Client: The target is a phage-related protein from Bacillales.

Target sequence: MKNQLIPYQKRDGTCPVDEFIDSLNQKDSAKVLRAMLILEELGLRAGAPLVKHLQDGIFELRVKQSSNIQRIMLFHWFQGNLILLHGFTKKTQKTPSSELERAKRYRADFLIRYAKEQIQDYLVEITERRGTNHE

Starting nanobody sequence: QVQLQESGGGLVQAGGSLRLSCAASGRTNRILAYGWYRQAPGKEREFVATIVVDEKTYYADSVKGRFTISRDNAKNTVYLQMNSLKPEDTAVYYCAARKYQGSLSAGRVEENYDYWGQGTQVTVSS

The two are predicted to dock like this:
């Protein structure tokens, strides 16, 4: 079974996970990307310490190394398609309720906008926007 | 927004060595993989090597044991060390980079590179 990590894109065209990764220094961004590659290979069945279920199908990808505080919120859509909702730097031991609420809002927005049959259209859309918006 | 600049090409005798460099600039935080491709006159562009953000490397069979891909994160530069060069290695060598973008494949595959350099000529004489 092949997993696929797919970033959520807001209606205004911005991608919260991309913005999060871009805000990190290169060492931290490489660690986040490495964790994403491992999650893509293993899927949610990898479990702790890589990924943790928080609530209502929202999961937290946990970056293993350094100050170990970067997190990415995600959910499983269908057939191994994991939607990456947003990332944040964790400042306390507990995941802030505001970050969980933001993940739920983004998931709700994604699911209202896209049916499962639209996955290929969505993938083309985010690829085209990323190709044209970068300078 | 990611720019790739190759250097280090040139003329070398068979059995010799060259090191190609690829300097990356711009917004490199989301790059999952760098790769090298080559295109000889009259042939299709072919895969040579890739290095992934988890530091795994992959090579075409024709270059295994002779070529080594590596990177220097401090300089934001990727290298291709080419040893035991053969006339068949003569080609324009291209550096490529792949961002994570939610495509149908992971960044470890040999396809779907987003950014390409201009190429550097490598000529191996008998």

Consultant: All structures and binding effects here are computed estimates, untested by experiment.

Client: What happens on mutating the binder's arginine 30 to lysine and aspartate 54 to asparagine?

Consultant: The variant is predicted to be deleterious. Lys30 keeps the salt bridges to target Asp18 and Asp22 but loses arginine's packing against them, while residue 54 trades target Arg34 for Leu37. Either change could be responsible.

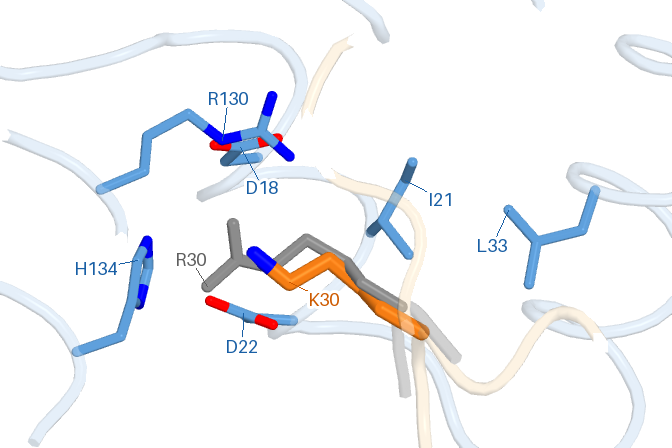
Arginine 30 to lysine, with the old side chain gray, the new one orange, and target residues including Asp18 and Asp22 blue. In every panel, a dashed line is a polar contact in that particular model; the text counts only contacts that most of the models share.

Client: And valine 53 to tyrosine with aspartate 54 to arginine?

Consultant: That is predicted to be strongly deleterious, and no reliable pose emerges. Tyrosine may crowd valine's place against target Ala30, Leu33 and Leu37, and arginine may repel target Arg34.

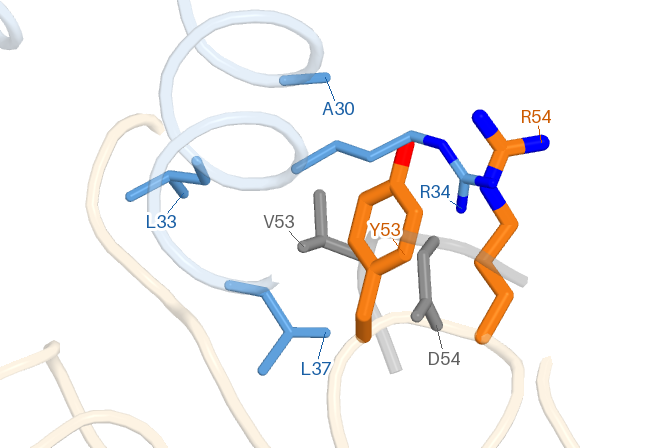
Valine 53 to tyrosine and aspartate 54 to arginine, near target Leu33 and Arg34.

Client: What about valine 52 to leucine, leucine 104 to phenylalanine and valine 109 to lysine?

Consultant: Together they are predicted to be deleterious. Phe104 gains packing on target Leu5, Met36, Leu37 and Glu40, residue 52 loses only a glancing contact, and 109 stays unengaged. These contacts don't explain the decline.

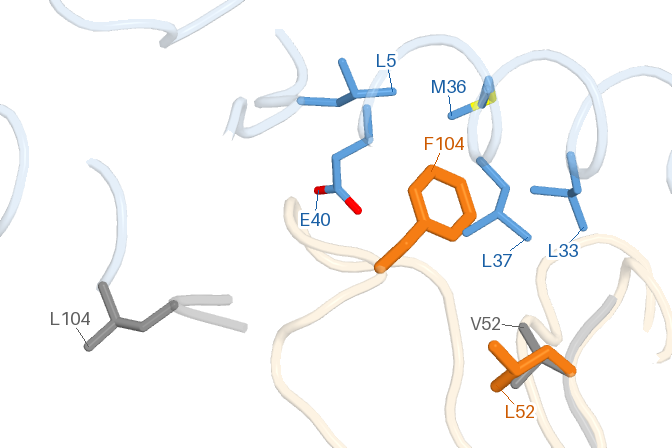
Leucine 104 to phenylalanine and valine 52 to leucine, overlaid near target Met36 and Leu37.

Client: Asparagine 29 to threonine with alanine 106 to proline?

Consultant: The predicted effect is strongly deleterious, with the binder's placement uncertain. In CDR1, Asn29 hydrogen-bonds to the target backbone at Ile21, Asp22 and Leu24, which threonine may not reach. Proline might also distort CDR3.

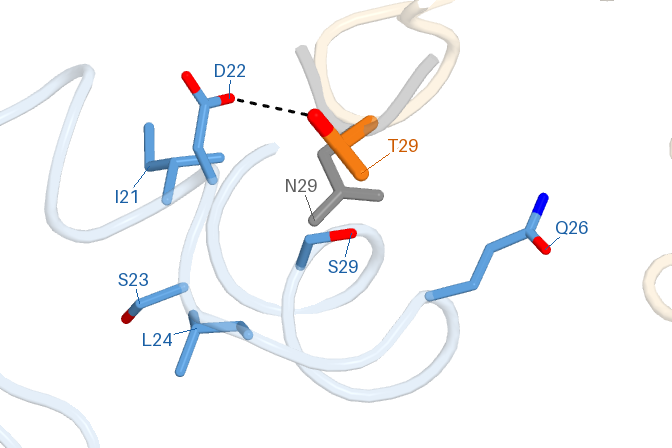
Asparagine 29 to threonine, near target Ile21, Asp22 and Leu24.

Client: Asparagine 29 to isoleucine with glycine 107 to glutamate?

Consultant: This pair is predicted to be deleterious. Isoleucine's nonpolar side chain cannot make those hydrogen bonds and only grazes the site, the likely cause. Neither residue at 107 makes lasting contact.

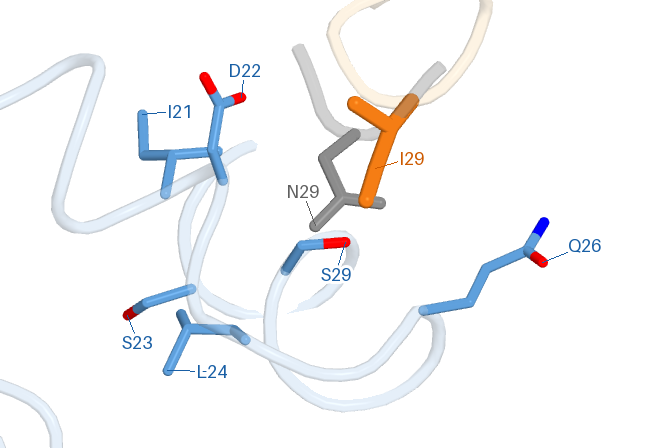
Asparagine 29 to isoleucine, near target Asp22, Leu24 and Ser29.

Client: Aspartate 54 to asparagine with glycine 102 to tyrosine?

Consultant: This variant is predicted to be beneficial and replaces the start as the parent. Where glycine merely brushed the target, Tyr102 packs against its Pro7, Val17, Met36 and Leu84 and hydrogen-bonds to its Asp18. Residue 54 stays against target Arg34. Covering that hydrophobic patch plausibly helps, though the pose also shifts.

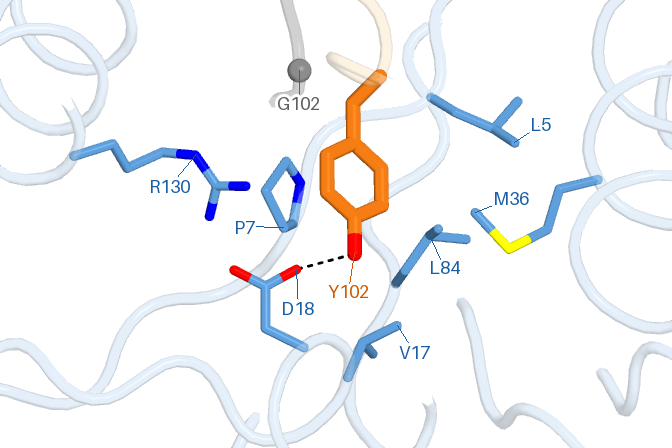
Glycine 102 to tyrosine, near target Pro7, Asp18 and Met36.

Client: How about leucine 32 to methionine, lysine 99 to serine and tyrosine 115 to isoleucine?

Consultant: They are predicted to be neutral, so the parent stays. Residue 32 extends from target Leu37 to Leu33 and Met36, Ser99 hydrogen-bonds to target Arg130, and 115 loses a faint contact. The pose moves and binder Thr28 loses its bond to target Gln26, perhaps offsetting the gains.

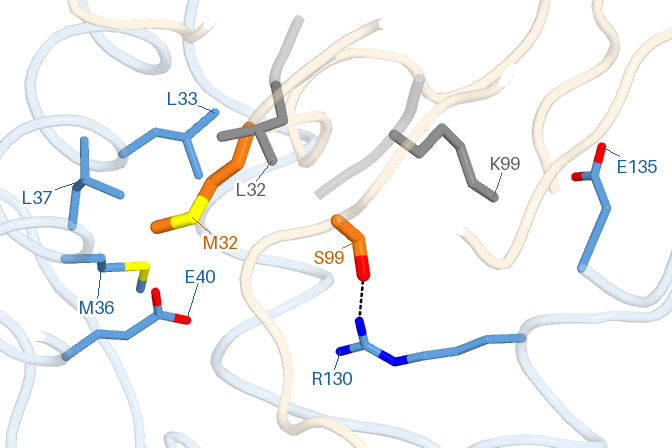
Leucine 32 to methionine and lysine 99 to serine, near target Leu37 and Arg130.

Client: Asparagine 29 to phenylalanine with leucine 104 to tyrosine?

Consultant: A strongly deleterious effect is predicted. Phe29 forfeits asparagine's hydrogen bonds to the target backbone, which probably outweighs Tyr104's added packing on target Ile6 and Leu123.

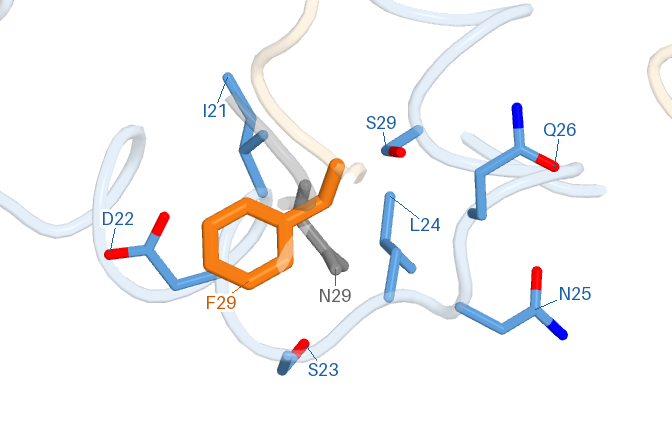
Asparagine 29 to phenylalanine, near target Asp22 and Ser29.

Client: Asparagine 29 to aspartate with leucine 104 to valine?

Consultant: This too is predicted to be strongly deleterious, leaving no dependable pose. Aspartate matches asparagine's shape but lacks its hydrogen-bond donor and may repel target Asp22. Shortening Leu104, which rests on target Pro7 and Ile126, could contribute.

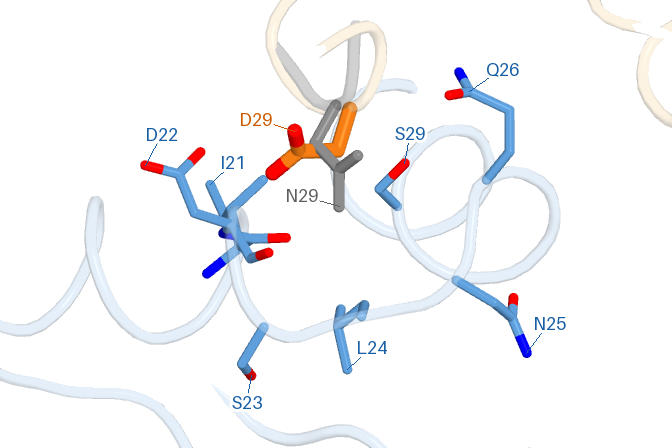
Asparagine 29 to aspartate, overlaid on the parent's pose near target Asp22 and Leu24.

Client: Glutamine 101 to serine with leucine 104 to methionine?

Consultant: The pair is predicted to be beneficial and is carried forward. Residue 104 leaves target Pro7 and Ile126 for Leu5 and the helix bearing Leu33, Met36, Leu37 and Glu40, a largely nonpolar surface that may suit flexible methionine. Previously unengaged, residue 101 gains a backbone hydrogen bond to target Arg130. Both mutations may help.

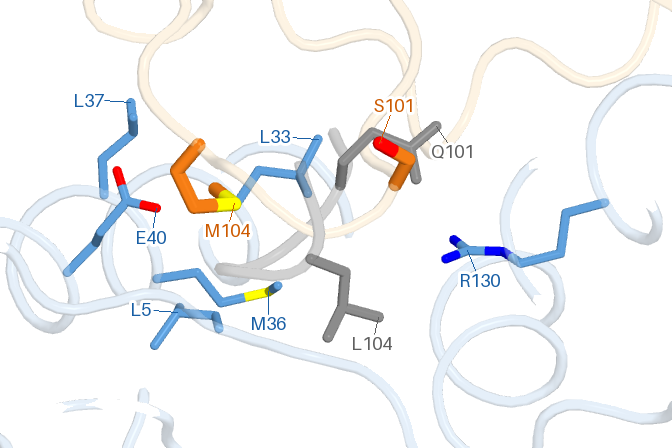
Leucine 104 to methionine and glutamine 101 to serine, overlaid near target Met36 and Arg130.

Client: What of tyrosine 100 to tryptophan with valine 109 to aspartate?

Consultant: The prediction is neutral, and neither is kept. Trp100 covers more hydrophobic surface, including target Pro7, Val17 and Leu84, but loses tyrosine's hydrogen bond to the target's Leu5 backbone, possibly an even trade. Residue 109 remains unengaged.

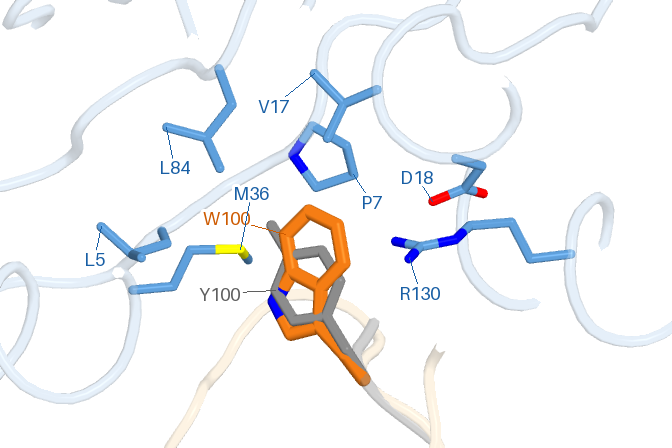
Tyrosine 100 to tryptophan, near target Leu5, Pro7 and Met36.

Client: Isoleucine 31 to threonine, lysine 99 to glycine and tyrosine 102 to aspartate?

Consultant: These are predicted to be strongly deleterious. Residue 31 remains marginal, but 99 loses its bond to the target's Arg130 backbone, and 102 its packing on target Ile6 and Leu123, where the parent's tyrosine now sits. A charge probably suits that nonpolar spot poorly.

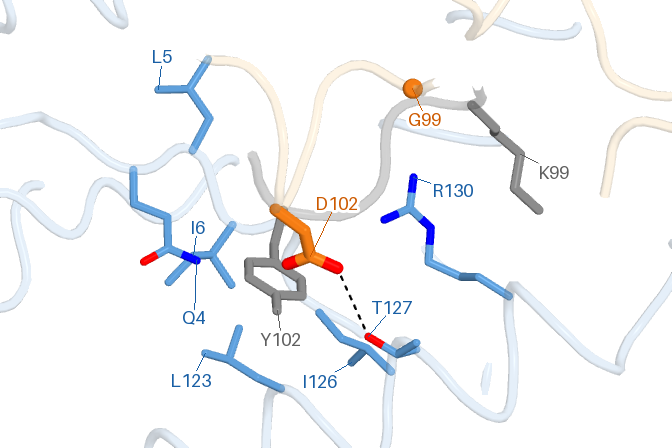
Tyrosine 102 to aspartate and lysine 99 to glycine, near target Ile6, Leu123 and Arg130.

Client: Tyrosine 102 to glycine with serine 105 to threonine?

Consultant: That is predicted to be deleterious. Thr105 preserves the backbone hydrogen bond to target Glu40, so losing tyrosine's packing on target Ile6 and Leu123 is the likelier cause.

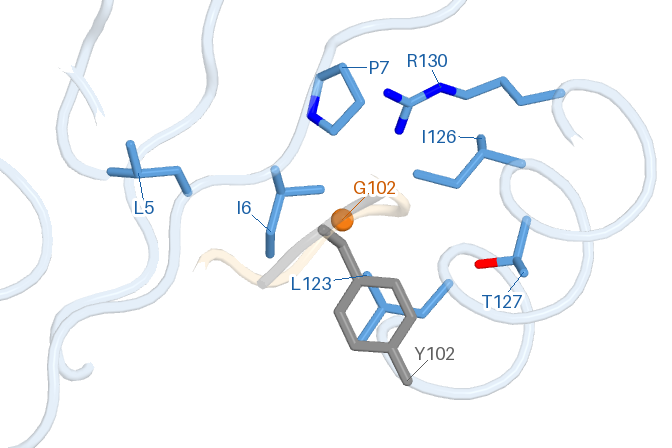
Tyrosine 102 to glycine, near target Ile6 and Leu123.

Client: Arginine 30 to histidine with serine 105 to asparagine?

Consultant: A deleterious result is predicted. His30 offers hydrogen bonds in place of the salt bridges to target Asp18 and Asp22, and residue 105 lets go of target Glu40. Both losses may matter.

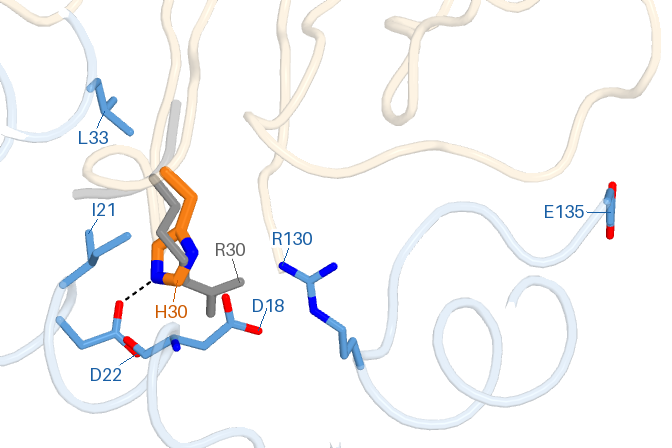
Arginine 30 to histidine, near target Asp18 and Asp22.

Client: Arginine 30 to serine with methionine 104 to leucine?

Consultant: This variant is also predicted to be deleterious. Ser30 cannot form those salt bridges, and in a shifted pose Leu104 exchanges methionine's broad contact around target Met36 for Leu123 alone. The effects cannot be separated.

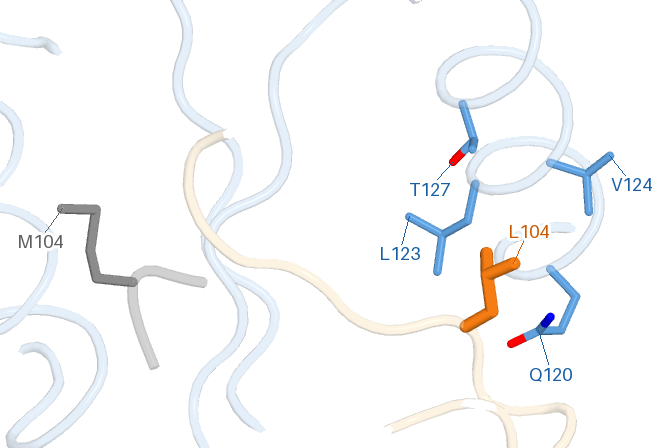
Methionine 104 to leucine, overlaid near target Leu123.

Client: Tyrosine 100 to tryptophan, tyrosine 102 to valine and serine 103 to proline?

Consultant: The combination is predicted to be beneficial and becomes the parent. Trp100 gives up the bond to the target's Leu5 backbone but adds one to its Asp18, plus packing on its Pro7, Leu33 and Arg130. Val102 retains target Ile6 and Leu123 and adds Gln4. Pro103, like serine, makes little contact but may stiffen the loop. Tryptophan appeared in a neutral variant earlier, so its value may depend on these neighbors.

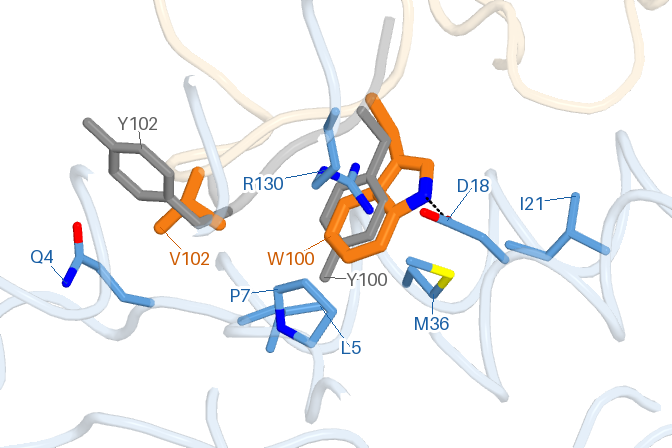
Tyrosine 100 to tryptophan and tyrosine 102 to valine, near target Gln4, Pro7 and Asp18.

Client: Leucine 32 to valine with serine 101 to glycine?

Consultant: They are predicted to be neutral, leaving the parent unchanged. Val32 still reaches target Leu37, and residue 101 only skims target Arg130 either way.

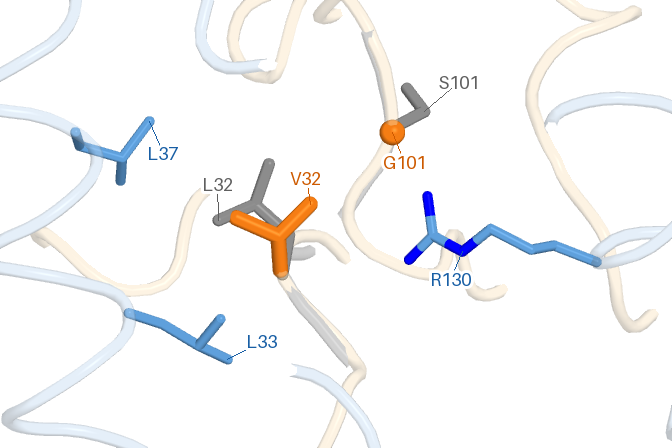
Leucine 32 to valine and serine 101 to glycine, near target Leu37 and Arg130.

Client: Asparagine 29 to aspartate with serine 105 to tryptophan?

Consultant: The outcome is predicted to be strongly deleterious, without a trustworthy pose. Aspartate again removes Asn29's donor, and bulky tryptophan may disrupt Ser105's hydrogen bonds to target Glu40.

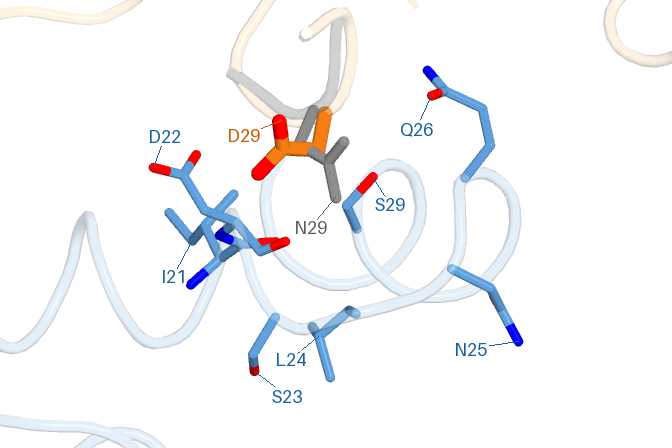
Asparagine 29 to aspartate, overlaid on the parent's pose near target Ile21 and Asp22.

Client: Which design ranks highest overall?

Consultant: The current parent, carrying Asn54, Trp100, Ser101, Val102, Pro103 and Met104. Together these are predicted to be strongly beneficial relative to the start, and the interface is confidently modeled.

Its sequence: QVQLQESGGGLVQAGGSLRLSCAASGRTNRILAYGWYRQAPGKEREFVATIVVNEKTYYADSVKGRFTISRDNAKNTVYLQMNSLKPEDTAVYYCAARKWSVPMSAGRVEENYDYWGQGTQVTVSS

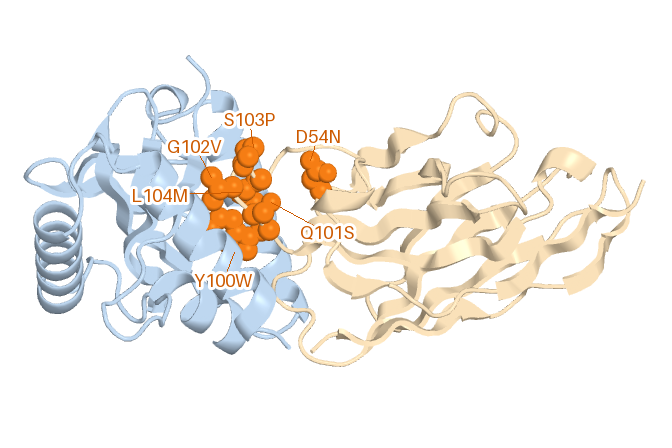
The final complex, with the target pale blue, the binder pale orange and side chains differing from the start as orange spheres.

Client: What does this target want from a binder?

Consultant: In CDR1, the predictions favor Asn29, whose amide bonds to the target backbone, and Arg30, which pairs with target Asp18 and Asp22. In CDR3, they favor an aromatic at 100 against target Leu5 and Met36, valine or tyrosine at 102 against target Ile6 and Leu123, methionine at 104 along the target helix, and a small polar residue at 105 beside target Glu40. Compact Val53 in CDR2 appears to suit the same helix.

Because mutations come in groups, these preferences are inferences. The predictions argue against replacing Asn29 or Arg30, putting glycine or aspartate at 102, and combining bulk at 53 with positive charge at 54.